# An antibody Fv against a bacterial DUF7508 domain-containing protein

The surface this antibody covers on its target, a bacterial DUF7508 domain-containing protein, centres on a helix and the stretch of chain that follows it. It presents hydrophobic side chains, acidic groups and exposed backbone.

Target sequence: MSIRLDKEWSPLSDSERLPAQLGVFELGDHRGQILQVGYAGGRSQFGLRGAVAEAAQGLAAADRFRVEVTTAYLTRYRELLMAYVEDHGALPPANAPEPSLGRLTRG

Starting design: VH: QVQLVQSGAEVKKPGASVKVSCKAFGYTSDNYVIHWVRQAPGQGLEWVGWIAMNLDMTRYAQKFQGRVTMTRDTSISTAYMELSRLRSDDTAVYYCARVGVVPLGPVFLYWGQGTMVTVSS VL: DIQMTQSPSSVSASVGDRVTIACQASQSIGTSLNWYQQRPGKAPQLLIYKASSLLSGVPSRFSGSGSGTDFTLTINSLQPEDFATYYCQQSYTSSRTFGGGTKLEIK

Computed backbone of the complex, before any changes:
């Protein structure tokens, strides 16, 4: 019983075709390592398309993404984070930026 | 600057419990994981477990399962480790550590100063 | 649990010597291997992450190599401040197990 997002990765260039719907996403690097878990909620402009685009702008290593359309996005977001922490003993790199990593965000 | 500050040294008798605190400074959110590592005098480093602050998840080394409890108070950015039914071989310095992230990966970049726990009759 | 076997347990060396410390994992951990230095009475400090990447500020006389199960820390041209205990650590699983340590002593 996997709570993981076990879908094929899509190249980040395909994110422009994402629906403006609610859901969760993962950003990955070129090796398929998860960099960030995120969601598009009711306040997310353009739904998943907007949320993925915004997250990728702040993350130079982002190369690919995968999504799940769902209205239960907060529950799924928490589940994806819990699975990652169980596997790694750490949050994904972009979900727990170091204070000094403020230089990685656009200023 | 990121800093982890631990509670002071403890002297306990066998059978008692000890609760060590680790307060985090320089963080703006509770999106991090605190690991606990101990070191008996003259011995190597031994991983005890971790607590994910925002998720309130824990995992303990099998050796400590049933005797260790890790908790947190996010309002004061503090993690706790409680070890019960103490015995003399629990005498050690207990460290808290926070994992670093991009670009370093999940490494122990920030360590507390350590808390000496002495268990003697 | 992944066991980390570190050798030697101690080594005596002189300033200017080259020292090599080995670390072996009980299963493949890719490059998820870190090295720490610990001076007496102090918390460990990270030297090398991802098997071979030096933390900013670590002198270039330190180098790491290896992948899979066999890893090496090398210190070229020992300096007085290098006499300390060195630990390898796997970060492949959330359990973060350490090697037994190598105490580097002045001859």

Residues are numbered sequentially along each chain, not by an antibody convention. All structures and outcomes here are predictions from a structural model, plausible but unverified by measurement. Each trial alters the best design so far, the incumbent, and is compared with it.

## Trial 1

Problem: Heavy-chain Gly105, in CDR-H3, has no stable contact with the target. What does p.Gly105Val do?

Solution: The variant scores above the start and becomes the incumbent. Valine makes no stable contact either, but heavy-chain Pro106 now rests against target Ala90, while heavy-chain Val101 loses its packing against target Ala96 and Glu98. Replacing flexible glycine with a branched residue probably reshapes the loop.

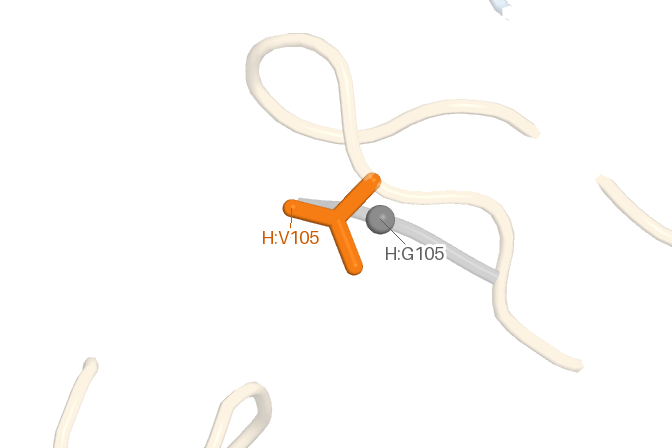
Heavy-chain p.Gly105Val is shown with old in gray and new in orange; target residues, blue in close-ups, are too distant to appear. In every panel, a dashed line is a polar contact in that particular model; only those that persist from model to model count as bonds in the text.

## Trial 2

Problem: Neither heavy-chain Asp56 in CDR-H2 nor Phe108 in CDR-H3 holds a target contact. How does p.Asp56Gly/p.Phe108Leu fare?

Solution: The pair is superior by the score and is carried forward. Neither new residue engages the target, but heavy-chain Met57 gains packing against target Val85. Glycine may let CDR-H2 settle differently, though neither change can be credited alone.

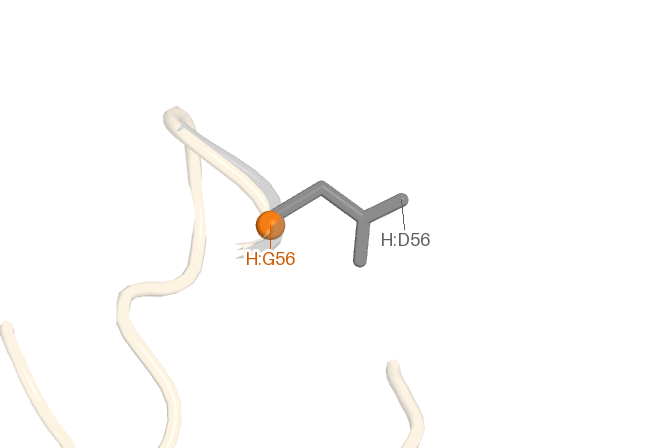
Heavy-chain p.Asp56Gly is shown with no target residue in range.

## Trial 3

Problem: Heavy-chain Tyr110, in CDR-H3, hydrogen-bonds to target Glu98. What follows from p.Tyr110Glu?

Solution: The variant scores about level, and the incumbent stays. The hydrogen bond gives way to two neighbouring negative charges. Their repulsion carries no evident cost, suggesting that this contact matters little.

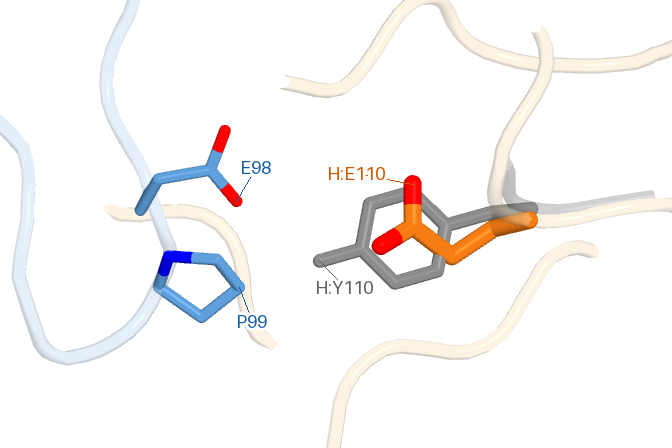
Heavy-chain p.Tyr110Glu appears with target Glu98 and Pro99.

## Trial 4

Problem: Heavy-chain Arg59, in CDR-H2, forms a salt bridge with target Glu86, while light-chain Tyr92, in CDR-L3, grazes target Asp87. What about heavy-chain p.Arg59Asn/light-chain p.Tyr92Arg?

Solution: This pair scores below the incumbent and is dropped. The shorter, neutral asparagine loses the salt bridge, and the new light-chain arginine still only brushes target Asp87. The missing bridge is the likelier cause, although the changes are not tested separately.

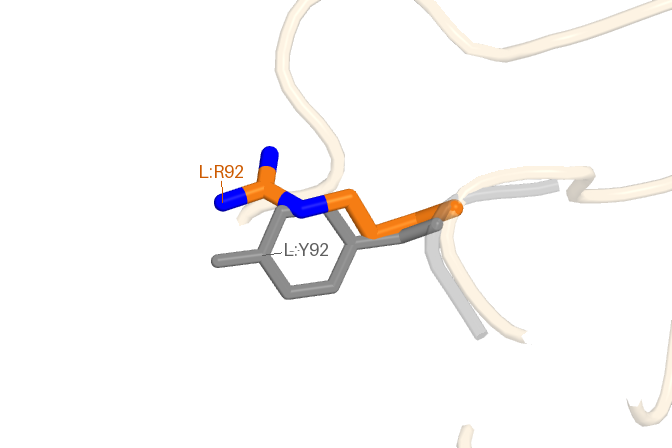
Light-chain p.Tyr92Arg is shown with no target residue near enough to draw.

## Trial 5

Problem: Heavy-chain Leu104, in CDR-H3, lies against target Pro93. How does p.Leu104Val compare?

Solution: The score is much the same, so leucine remains. Valine still reaches target Pro93, apparently supplying enough hydrophobic surface. Elsewhere, heavy-chain Tyr32 meets target Pro97, while heavy-chain Asn31 and Tyr110 lose their respective contacts with target Leu91 and Glu98.

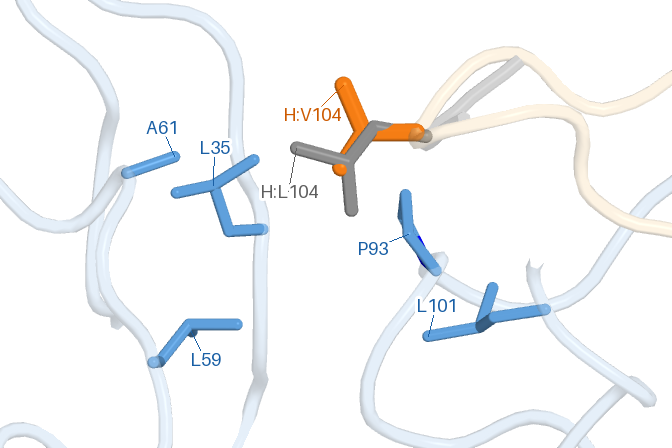
Heavy-chain p.Leu104Val appears among target Leu35, Leu59, Ala61, Pro93 and Leu101.

## Trial 6

Problem: Heavy-chain Pro103, in CDR-H3, makes no lasting target contact. What does p.Pro103Asn do?

Solution: Scoring above the incumbent, this variant replaces it. Asparagine gains no lasting contact, and the hydrogen bond from heavy-chain Tyr110 to target Glu98 disappears. The contacts do not explain the result; releasing proline's backbone constraint is one possibility.

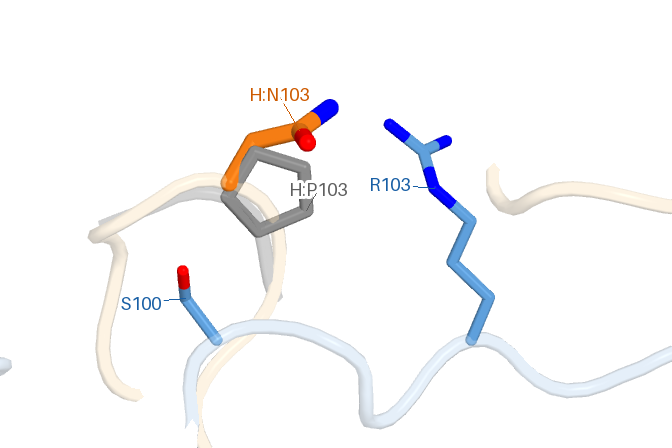
Heavy-chain p.Pro103Asn appears with target Ser100 and Arg103.

## Trial 7

Problem: Heavy-chain Trp50, in CDR-H2, covers target Val85, Glu86 and Gly89. Light-chain Ser94, in CDR-L3, hydrogen-bonds to the backbone of target Glu86 and Asp87 and touches His88. Where does heavy-chain p.Trp50Leu/light-chain p.Ser94Leu land?

Solution: It roughly ties and is not kept. The heavy-chain leucine touches only target Gly89, and the light-chain leucine only Glu86. Heavy-chain His35 replaces Val33 in packing against target Gly89, while heavy-chain Asn31 and Leu55 lose target Leu91 and Val85, respectively. The contacts leave this tolerance unexplained.

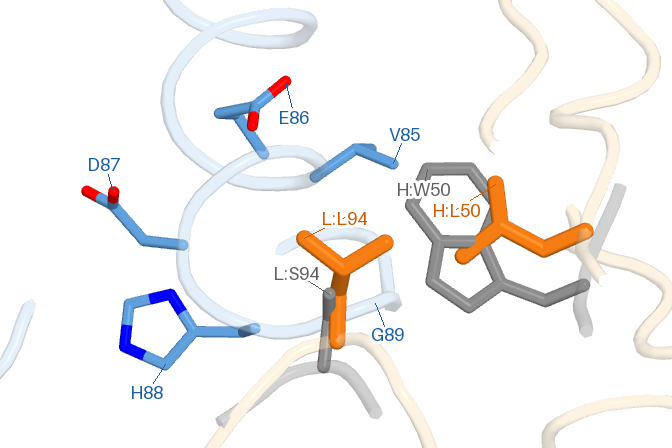
Heavy-chain p.Trp50Leu/light-chain p.Ser94Leu appears with target Val85 through Gly89.

## Trial 8

Problem: Heavy-chain Val102, in CDR-H3, has no stable target partner in the incumbent. What comes of p.Val102Ile?

Solution: Neither design is clearly superior by the score, and valine stays. Isoleucine finds no partner either, which may explain the tie. Light-chain Lys50 no longer sits near the similarly charged target Arg31, without evident benefit.

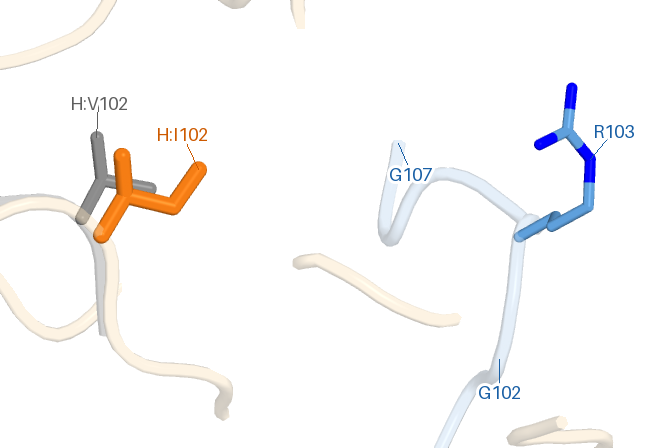
Heavy-chain p.Val102Ile appears with target Gly102, Arg103 and Gly107.

## Trial 9

Problem: Light-chain Leu55, in CDR-L2, lacks a lasting contact, whereas light-chain Ser94 engages target Glu86, Asp87 and His88. How does p.Leu55Tyr/p.Ser94Pro fare?

Solution: The result is about even, leaving the incumbent in place. Tyrosine gains no contact. Proline, lacking both a hydroxyl and a backbone NH, loses serine's hydrogen bonds but nestles against target Asp87 and His88, which may compensate.

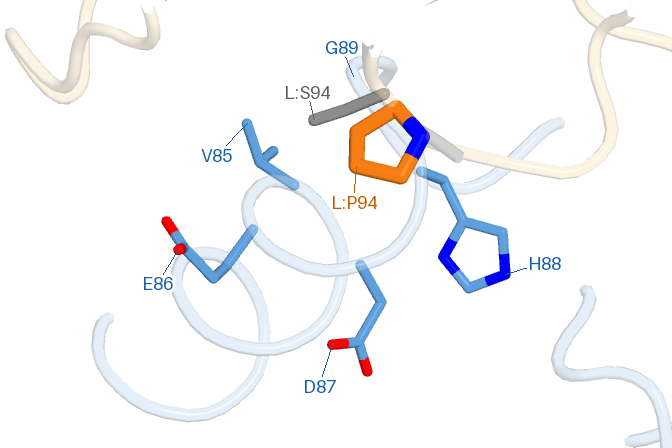
Light-chain p.Ser94Pro appears with target Val85 through Gly89.

## Trial 10

Problem: Heavy-chain Leu109, in CDR-H3, holds no target contact, and light-chain Arg96, in CDR-L3, hydrogen-bonds to the backbone of target His88. What follows from heavy-chain p.Leu109Tyr/light-chain p.Arg96Asp?

Solution: Inferior by the score, the pair is set aside. Aspartate loses the hydrogen bond. Meanwhile the new tyrosine and heavy-chain Val101 and Val102 engage target Leu101, and heavy-chain Arg98 forms a salt bridge with target Glu98. Aspartate's inability to donate to a backbone carbonyl may outweigh these gains, but either change could be responsible.

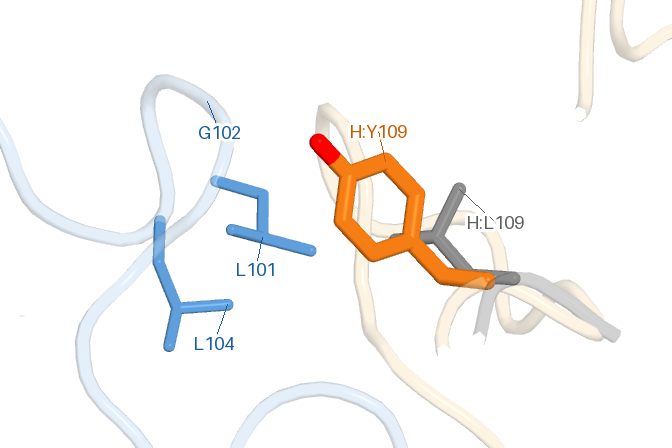
Heavy-chain p.Leu109Tyr appears with target Leu101, Gly102 and Leu104.

## Trial 11

Problem: Heavy-chain Tyr27, in CDR-H1, has no stable contact in the incumbent; light-chain Ser94 meets target Glu86 through His88. What does heavy-chain p.Tyr27Asn/light-chain p.Ser94Gly do?

Solution: It scores on a par with the incumbent and is not adopted. Asparagine finds no partner, and heavy-chain Asn31 loses target Leu91. Glycine keeps the backbone-to-backbone hydrogen bond with target Asp87, so serine's side chain seems dispensable.

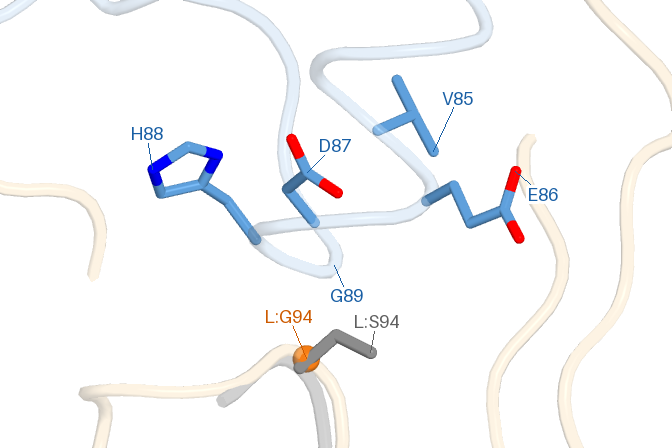
Light-chain p.Ser94Gly appears with target Val85 through Gly89.

## Trial 12

Problem: Heavy-chain Tyr32, in CDR-H1, just brushes target Leu91. How does p.Tyr32His compare?

Solution: The score hardly moves, and tyrosine stays. Histidine rests against target Pro97, heavy-chain Tyr27 reaches target Glu98, and light-chain Lys50 parts from target Arg31. These shifts probably involve weakly contributing edges of the site.

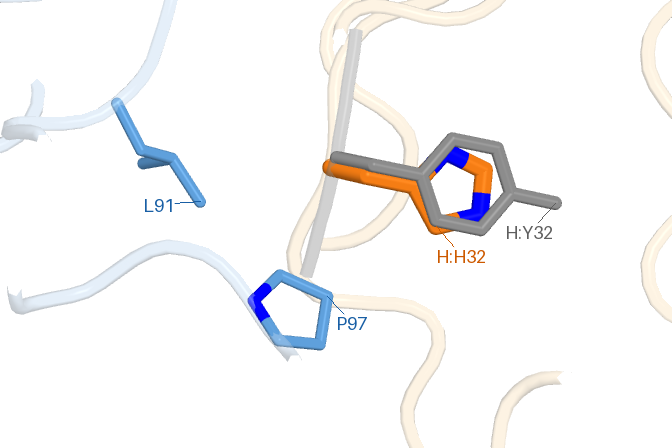
Heavy-chain p.Tyr32His appears with target Leu91 and Pro97.

## Trial 13

Problem: Heavy-chain Asn31, in CDR-H1, leans on target Leu91, and light-chain Ser94 contacts target Glu86 through His88. What about heavy-chain p.Asn31Asp/light-chain p.Ser94Gly?

Solution: The two designs score alike, so the incumbent holds. Aspartate preserves the contact with target Leu91, plausibly because it resembles asparagine in shape. Glycine again retains only the backbone bond to target Asp87, and heavy-chain Leu104 picks up target Leu59.

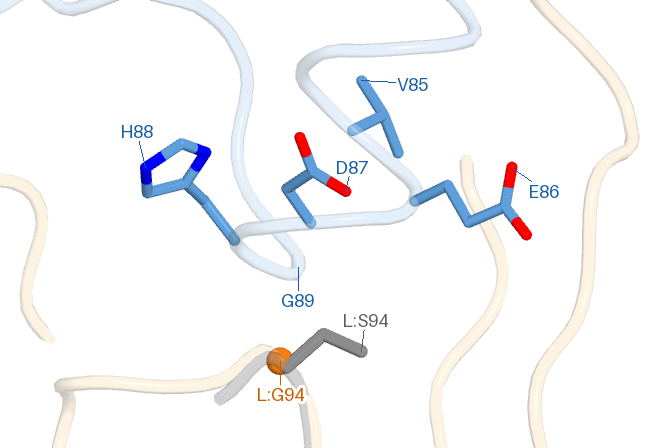
Target Val85 through Gly89 are drawn beside light-chain p.Ser94Gly.

## Trial 14

Problem: Light-chain Ser56, in CDR-L2, has no persistent target contact. What comes of p.Ser56Gln?

Solution: With the score essentially unchanged, serine is retained. The longer glutamine also finds no partner, a likely reason for the tie. Light-chain Lys50 again separates from target Arg31.

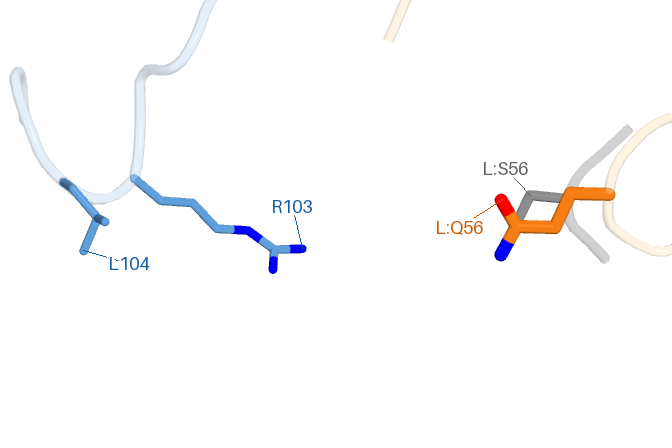
Light-chain p.Ser56Gln appears with target Arg103 and Leu104.

## Trial 15

Problem: Light-chain Leu55, in CDR-L2, does not consistently touch the target. Where does p.Leu55Ala land?

Solution: It scores neither clearly above nor below the incumbent, which stays. Alanine, like leucine and tyrosine here, makes no lasting contact, so size seems unimportant at this position.

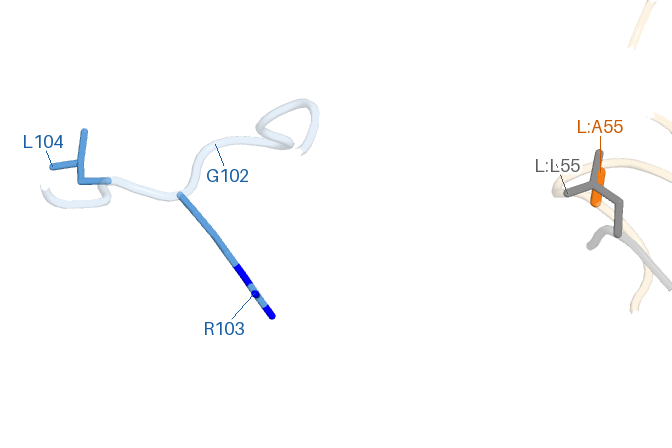
Light-chain p.Leu55Ala appears with target Gly102, Arg103 and Leu104.

## Trial 16

Problem: Light-chain Arg96, in CDR-L3, hydrogen-bonds to the backbone of target His88. What does p.Arg96Gln do?

Solution: The variant scores about level, and arginine remains. Glutamine preserves the bond that aspartate loses in trial 10, suggesting that donating a hydrogen bond matters more here than positive charge.

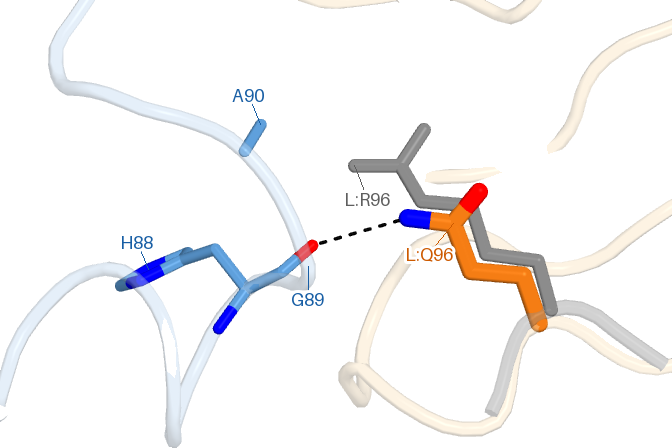
Light-chain p.Arg96Gln appears with target His88, Gly89 and Ala90.

## What the predictions favor

The best design carries heavy-chain p.Asp56Gly/p.Pro103Asn/p.Gly105Val/p.Phe108Leu. It scores far above the start, and its interface is predicted with confidence.

Final design: VH: QVQLVQSGAEVKKPGASVKVSCKAFGYTSDNYVIHWVRQAPGQGLEWVGWIAMNLGMTRYAQKFQGRVTMTRDTSISTAYMELSRLRSDDTAVYYCARVGVVNLVPVLLYWGQGTMVTVSS VL: DIQMTQSPSSVSASVGDRVTIACQASQSIGTSLNWYQQRPGKAPQLLIYKASSLLSGVPSRFSGSGSGTDFTLTINSLQPEDFATYYCQQSYTSSRTFGGGTKLEIK

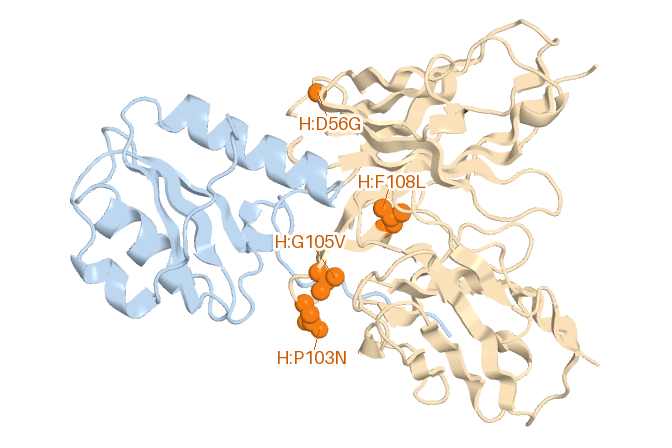
The final complex shows the target in pale blue and the binder in pale orange, with side chains that differ from the start as orange spheres.

The modelled interface rests on hydrophobic packing. Heavy-chain Trp50, Leu55 and Met57 cover the target helix around Leu81, Met82 and Val85, although leucine at heavy-chain position 50 is tolerated in a paired change. Heavy-chain Val33, Val99 and Pro106 meet target Ala90, while heavy-chain Val101 and Leu104 meet target Pro93.

Among polar contacts, heavy-chain His35 hydrogen-bonds to the backbone of target Gly89, though it is never varied. The predictions favor a positive side chain at heavy-chain position 59, facing target Glu86, and a hydrogen-bond donor at light-chain position 96, facing the backbone of target His88. They argue against removing that salt bridge or replacing that donor with an acid, with the caution that both lessons draw on paired changes. Light-chain position 94 accepts varied side chains.

Finally, the predictions favor heavy-chain Asn103, Val105 and the Gly56/Leu108 pair, none of which holds a target contact. For predicted binding, this target appears to reward loop shapes that support the central contacts more than extra contacts at the edges.